Mutating a minibinder against a Spirochaetota Rrf2 family transcriptional regulator

The binder covers a helical face of this Rrf2 family regulator and the loops beside it, a surface that mixes charged side chains with nonpolar patches. An 89-residue minibinder, it meets that surface mainly through strands and their connecting loops. All structures and binding outcomes here are computer predictions, not measurements.

Target sequence: MFSVSARTQYAIRAMSCLATRQDRSATSAELAQAESIPPKYLEGIMSNLTARGLIESERGKNGGYRMAKDPAAITMLEIVEAVDGKIKPVTCVDAAGACALGGNCHPRKFWVGLKQTIDAYLAESTLKDVSEG

Starting binder: MKDSAEYESKKYIFNFQVRKGRLILIYRRRGEYEQDTISYPVDKESAERVLKLARKDGRKALREVVKNLEKNGYLDKAKTLRRAMKKMD

In silico complex, binder last:
């Protein structure tokens, strides 16, 4: 079943919120309230986005964040990879024992092509495109 | 339709695409799923030059992408691509 993770959904909403604010900054409380993001998800998401240089944390009570880059310089692929890692259309190491062939099977080229297509789609759009959208 | 080209070195596969005014380079080591992606804004003439080079001389295409990244201040992306280029043969 193809669905976007909750972390990815919340990350895109938080980043869009930051990108559209007048000063491109917000406290954690403001983001959680504005985007209805559970606080337990927000800190981890923002930590990942900070580690990838997409946002900066600000010192002070309740903490806050600001954009580290122009939204036009941030691709949607960069946001997804920051919080969920590289996209894997098949999970051969799933605990359910999904693939006995070790990833070197006949349809490998098909799965590589799918990953390429998804990555290209995400890489063609910027945070500015999505947030102004 | 979208313009694309592909260059295969001994150890890497490089896929060049032009989408929505951007040059997108997706590359991976042969036999692996993990890919690196570079995306930067490009004008029509520069995009066509890169695609033409990719079809004729992939090494020159990659050098052109590195030049474009550096000229536009994408230094970390250029460094990562250079690292792959050292390993590709």
């Amino acid at each position: 079943m193809f669905s976007v993770s909750a972390r990815t959904q919340y990350a895109i909403r938080a980043m869009s919120c930051l990108a559209t604010r007048q000063d491109r900054s917000a406290t954690s409380a403001e983001l959680a309230q504005a985007e209805s993001i559970p606080p337990k998800y927000l800190e981890g998401i923002m930590s990942n986005l900070t580690a990838r240089g997409l946002i900066e944390s600000e010192r002070g009570k309740n903490g806050g964040y600001r954009m580290a880059k122009d939204p036009a310089a941030i691709t949607m692929l960069e946001i997804v990879e920051a919080v969920d890692g590289k996209i894997k259309p098949v999970t051969c190491v799933d605990a359910a024992g999904a693939c006995a062939l070790g990833g070197n099977c006949h349809p490998r080229k098909f799965w590589v092509g799918l990953k390429q297509t998804i990555d290209a789609y995400l890489a063609e759009s910027t945070l500015k495109d999505v947030s102004e959208g | 339709m979208k313009d694309s080209a592909e260059y295969e070195s001994k150890k890497y596969i490089f896929n060049f695409q032009v989408r929505k005014g951007r040059l997108i380079l997706i590359y991976r080591r042969r036999g692996e799923y993990e890919q690196d992606t570079i995306s930067y804004p490009v004008d029509k003439e520069s995009a066509e030059r890169v695609l033409k080079l990719a079809r004729k001389d992939g090494r020159k295409a990659l050098r052109e992408v590195v030049k474009n990244l550096e000229k536009n201040g994408y230094l970390d992306k250029a460094k990562t691509l250079r690292r792959a280029m050292k390993k590709m043969d």

At the start, binder strands lie across the target helix running from R108 to E124, while a binder loop reaches target K86 and V90. Each candidate adds mutations to the parent sequence, the best binder so far, and is compared with it.

1. Does Y33T/D36T reduce binding to the target? Result: No, predicted binding holds, and the parent sequence stays. Binder Y33 rests against target V90, R108 and V112. Threonine keeps the last two, trades V90 for V93 and hydrogen-bonds to the V93 backbone. Binder T36 only grazes target K86, with which D36 forms a salt bridge. The new hydrogen bond may offset that loss, or neither may matter much.

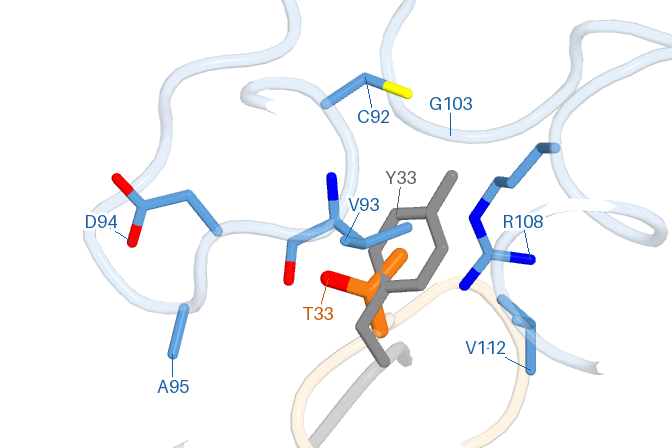
Y33T near target V93, R108 and V112, with the old side chain gray, the new one orange and target residues blue. Here and below, any dashes link polar atoms that lie close in one sampled model; the text counts only contacts that most of the models share.

2. Does E34R/S39M favour binding or disfavour it? Result: The prediction disfavours it, and the model cannot place the binder with confidence. In the parent sequence, E34 lies against target K86, where arginine would bring like charges together. Binder S39 hydrogen-bonds to the backbone of target A123, which methionine's side chain cannot do. Either change could be responsible.

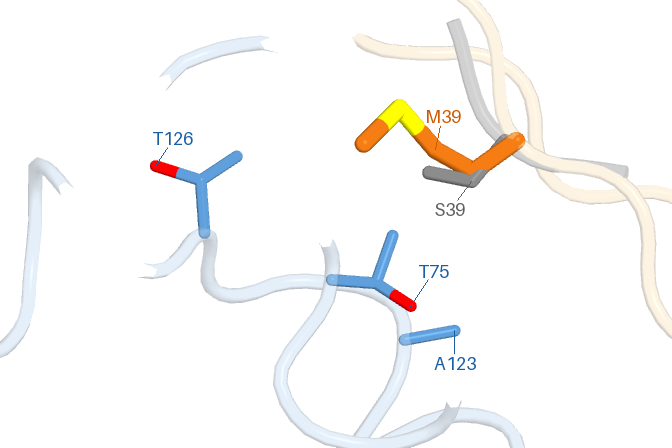
S39M near target T75, A123 and T126.

3. What happens to binding when the binder carries I26Y/Y33H? Result: Predicted binding deteriorates sharply, with no reliable pose. Binder I26 sits against target Q116 and A120, where a tyrosine ring may be too bulky. Histidine also offers less nonpolar surface than Y33, although the smaller threonine is tolerated in candidate 1.

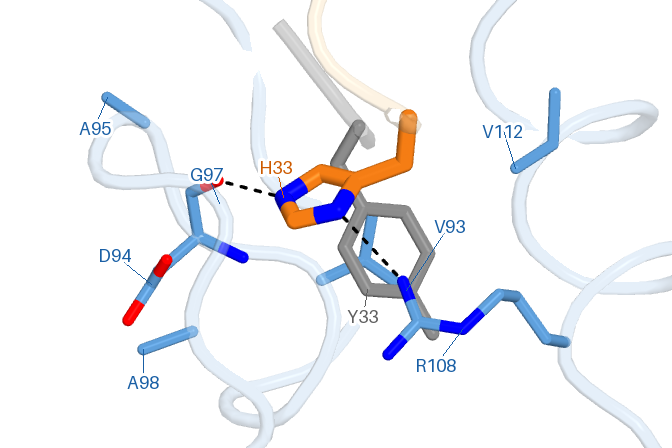
Y33H near target V93, G97, R108 and V112.

4. Does D36S/S39T reduce binding to the target? Result: Yes, the model predicts a large drop and leaves the pose uncertain. Serine gives up the salt bridge to target K86, but candidate 1 does so without evident cost. Suspicion therefore falls on binder position 39, where an added methyl group may crowd target A123, though neither mutation is tested alone.

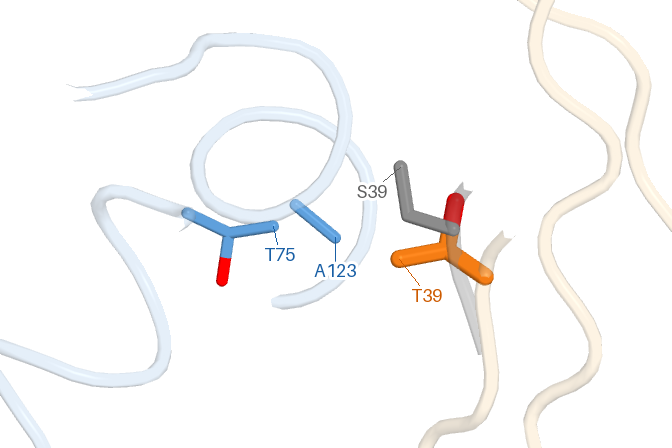
S39T near target T75 and A123.

5. Does E34D/K77Y favour binding or disfavour it? Result: The prediction favours it, and this candidate becomes the parent sequence. The shorter D34 still touches target K86 and adds a salt bridge to K88. On a binder helix, K77 only brushes target E78, whereas Y77 hydrogen-bonds to it. Both new polar contacts plausibly help.

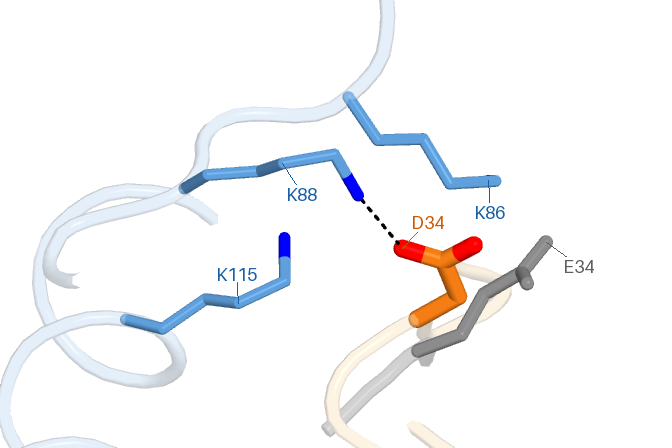
E34D near target K86, K88 and K115.

6. What happens to binding when the binder carries Y27M/K79R? Result: Predicted binding improves, and both mutations are carried forward. Neither position touches the target steadily before or after, and binder I26 loses its contact with target A120. The contacts do not explain this gain.

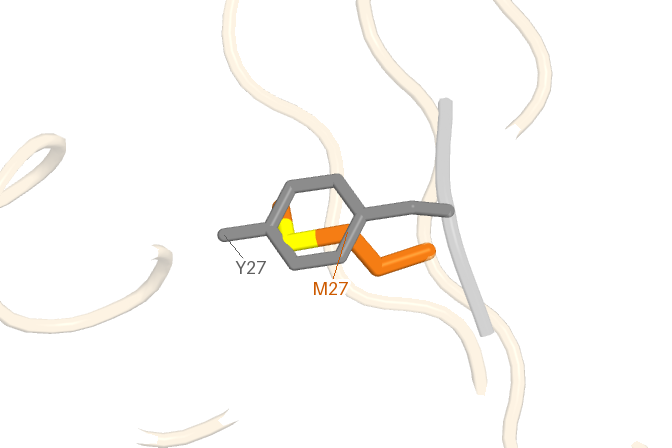
Y27M, with no target residue close enough to be drawn.

7. Does N15S/T37V reduce binding to the target? Result: No, it greatly increases predicted binding, giving a new parent sequence. Binder N15 simply touches target Q116, while S15 hydrogen-bonds to it. V37 keeps threonine's contact with target L77 but replaces a hydroxyl with a methyl, probably a better match for leucine. The pair gains even though binder Y33 loses contact with target V90.

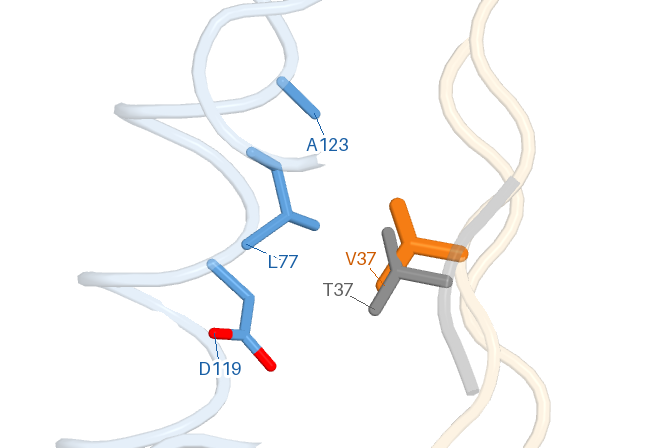
T37V near target L77, D119 and A123.

8. Does I24Y/E32W favour binding or disfavour it? Result: The prediction strongly disfavours it, and no dependable pose emerges. Binder I24 fits against target A123 and E124, while E32 only skims target G97 and R108. Either large ring may demand more room than the interface offers.

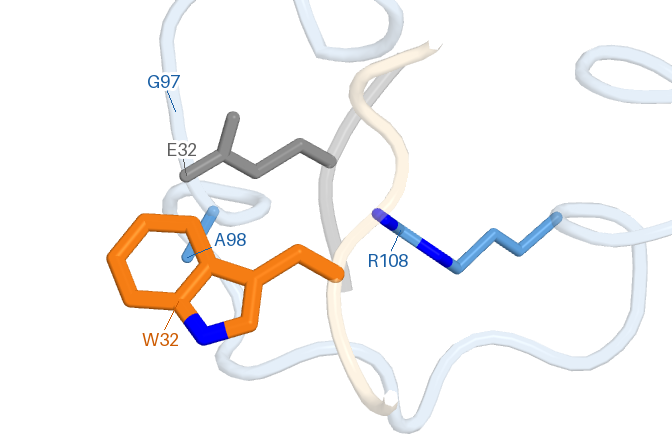
E32W near target G97, A98 and R108.

9. What happens to binding when the binder carries R19V/Y33R? Result: Predicted binding falls steeply, and the binder's placement is uncertain. Valine cannot reproduce R19's salt bridge to target E124. In this parent sequence, Y33 nestles among target P89, V93, R108, W111 and V112, with a backbone hydrogen bond to G97. Arginine would put positive charge into that largely nonpolar patch, beside R108.

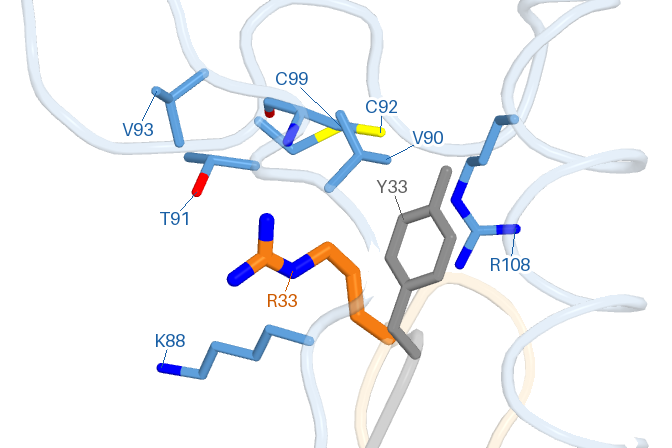
Y33R near target V90, V93 and R108.

10. Does R19Y/R22K reduce binding to the target? Result: Yes, by a wide predicted margin, and without a trustworthy pose. Both binder arginines lie against target E124, and R19 also touches A120. Lysine preserves the charge at 22, but tyrosine removes it at 19, so the lost salt bridge is a plausible cause.

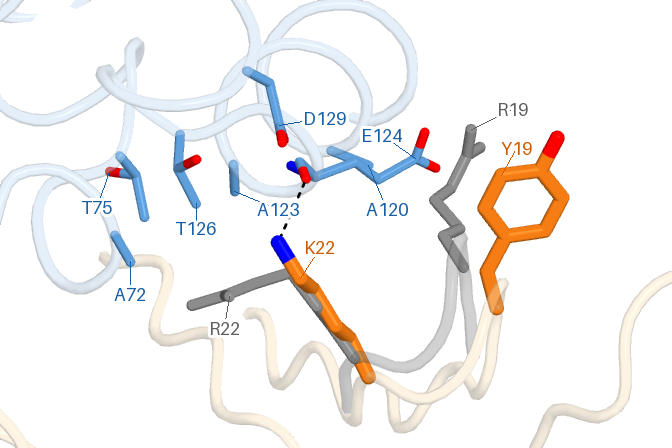
R19Y and R22K near target A120, A123 and E124.

11. Does K20Y/Y33N favour binding or disfavour it? Result: The prediction weighs heavily against it. Binder Y20 still touches target E124 but lacks lysine's complementary charge. N33 hydrogen-bonds to target R108, yet loses tyrosine's broad packing and the backbone bond to G97. The new bond seems a poor exchange for these losses.

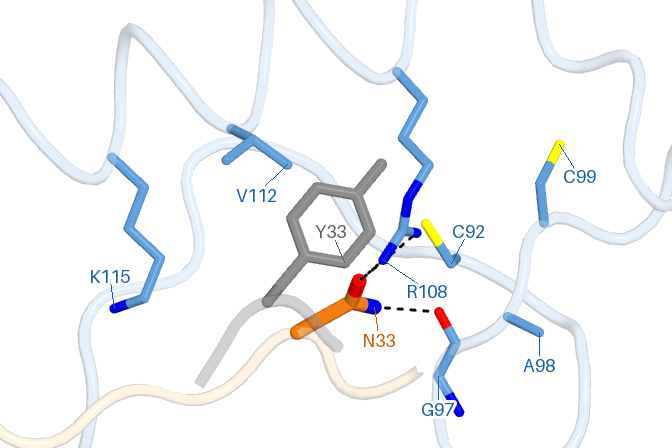
Y33N near target G97, R108 and V112.

12. What happens to binding when the binder carries Q17H/R28Q? Result: Modelled binding deteriorates greatly. Binder Q17 only grazes target Q116 and A120, and histidine makes no steady contact. R28 leans on target V112, whereas glutamine merely brushes R108, V112 and Q116. Arginine's long carbon chain may supply useful packing, despite the positive target R108 nearby.

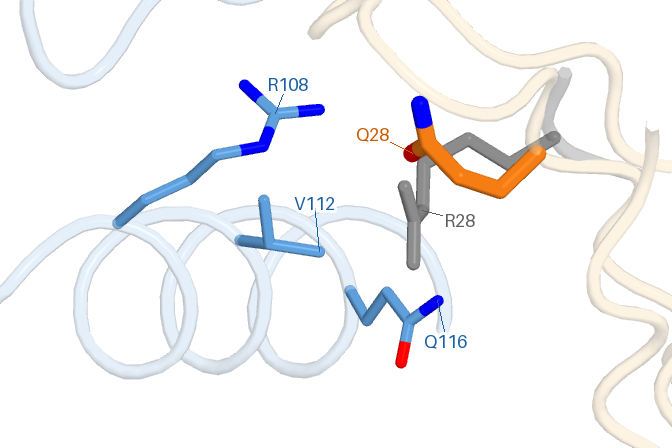
R28Q near target R108, V112 and Q116.

13. Does K20T/D34L reduce binding to the target? Result: Yes, predicted binding drops substantially. Binder T20 hardly reaches target E124, which K20 lies against. L34 touches target K86, K88 and G97 but cannot form aspartate's salt bridge to K88. Both mutations remove a charge facing its opposite, which probably explains the drop.

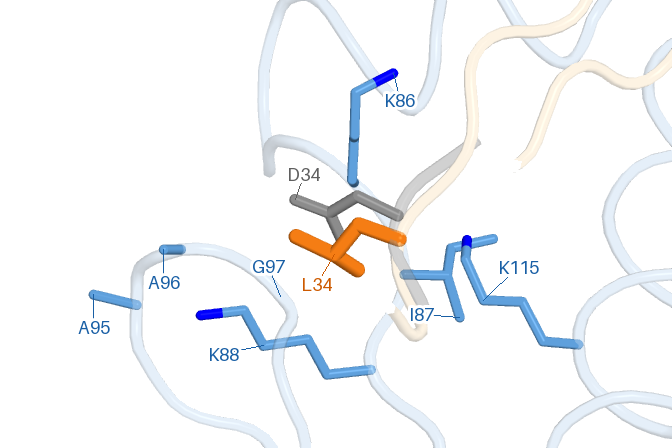
D34L near target K86, K88 and G97.

14. Does R19K/R22H favour binding or disfavour it? Result: It is strongly disfavoured in the model. Binder K19 still touches target E124 but loses the salt bridge and the A120 contact. H22 only skims E124 and its neighbours, while binder Q35 gains contact with target Q116. Positive charge at 19 may not suffice without arginine's reach and shape, though H22 could share the blame.

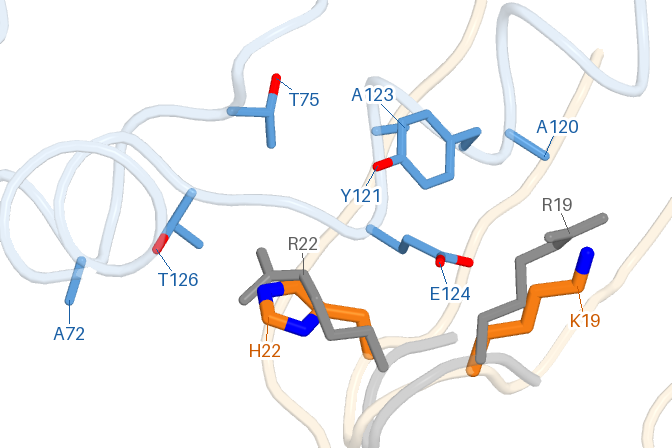
R19K and R22H near target A120, A123 and E124.

15. What happens to binding when the binder carries I24M/D34N? Result: Predicted binding deteriorates severely. Binder M24 adds target A120 to isoleucine's contacts, and Y33 regains V90. However, the neutral N34 keeps only target K86, losing G97 and the K88 salt bridge. Binder R19 also loses packing against A120 and E124, and Y77 its hydrogen bond to E78. These scattered losses apparently outweigh the gains.

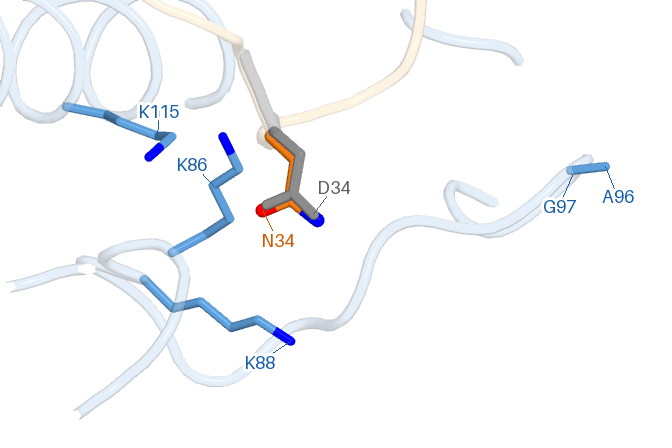
D34N near target K86, K88 and G97.

16. Does I24L/Q35M reduce binding to the target? Result: No, predicted binding stays about level, and the parent sequence is retained. Binder L24 keeps target A123 and trades E124 for A120. M35 loses glutamine's hydrogen bond to target D119 but keeps the backbone bond to K86 and lies along V112, K115 and Q116. Binder Y33 also picks up K115. Added packing may balance the lost bond.

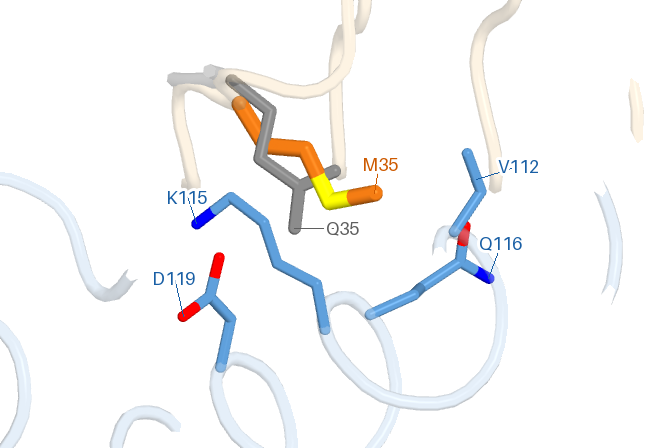
Q35M near target V112, K115, Q116 and D119.

17. Does G31E/D34Y favour binding or disfavour it? Result: The prediction disfavours it. Binder E31 keeps glycine's backbone hydrogen bond to target R108 without gaining a salt bridge. Y34 spreads over target K86, V93, A96 and G97 but loses the salt bridge to K88. Wider packing seems not to replace the charge, although losing a flexible loop glycine may also cost something.

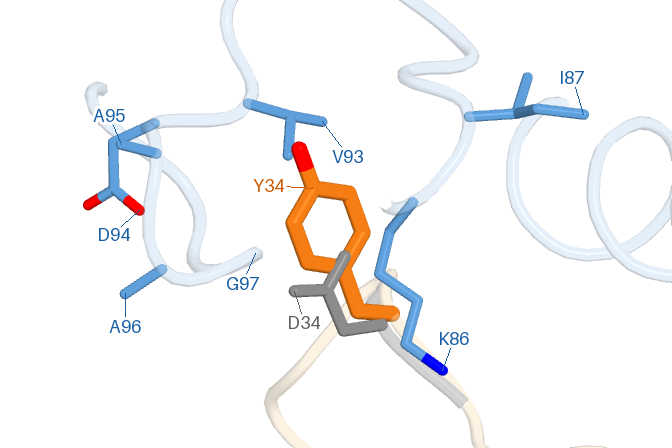
D34Y near target K86, V93, A96 and G97.

The best design is candidate 7, carrying N15S/Y27M/E34D/T37V/K77Y/K79R. Its modelled interface is confident, and its predicted binding is far better than the starting binder's.

Final binder: MKDSAEYESKKYIFSFQVRKGRLILIMRRRGEYDQDVISYPVDKESAERVLKLARKDGRKALREVVKNLEKNGYLDYARTLRRAMKKMD

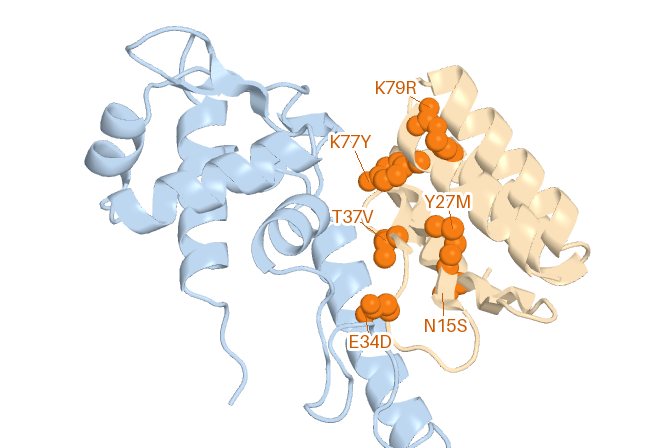
The final complex, with the target pale blue, the binder pale orange and side chains that differ from the start as orange spheres.

Because every candidate changes two positions, preferences at single positions remain inferences. The predictions favour complementary charges: binder R19, K20 and R22 around target E124, and aspartate at binder 34 beside target K86 and K88. Between these sites they favour Y33 in the patch around target V93, W111 and V112, R28 against V112, and aliphatic side chains at 24, 26 and 37, facing target A123, Q116 and L77 respectively. Hydroxyls at binder S15, S39 and Y77 suit target Q116, the A123 backbone and E78. Binder 35 appears to accept glutamine or methionine, and the salt bridge from binder D36 looks dispensable, at least alongside T33.

The predictions argue against removing the acid at binder 34, replacing the basic residues around target E124, enlarging binder S39, putting aromatic rings at 24 or 26, or exchanging Y33 for histidine, asparagine or arginine.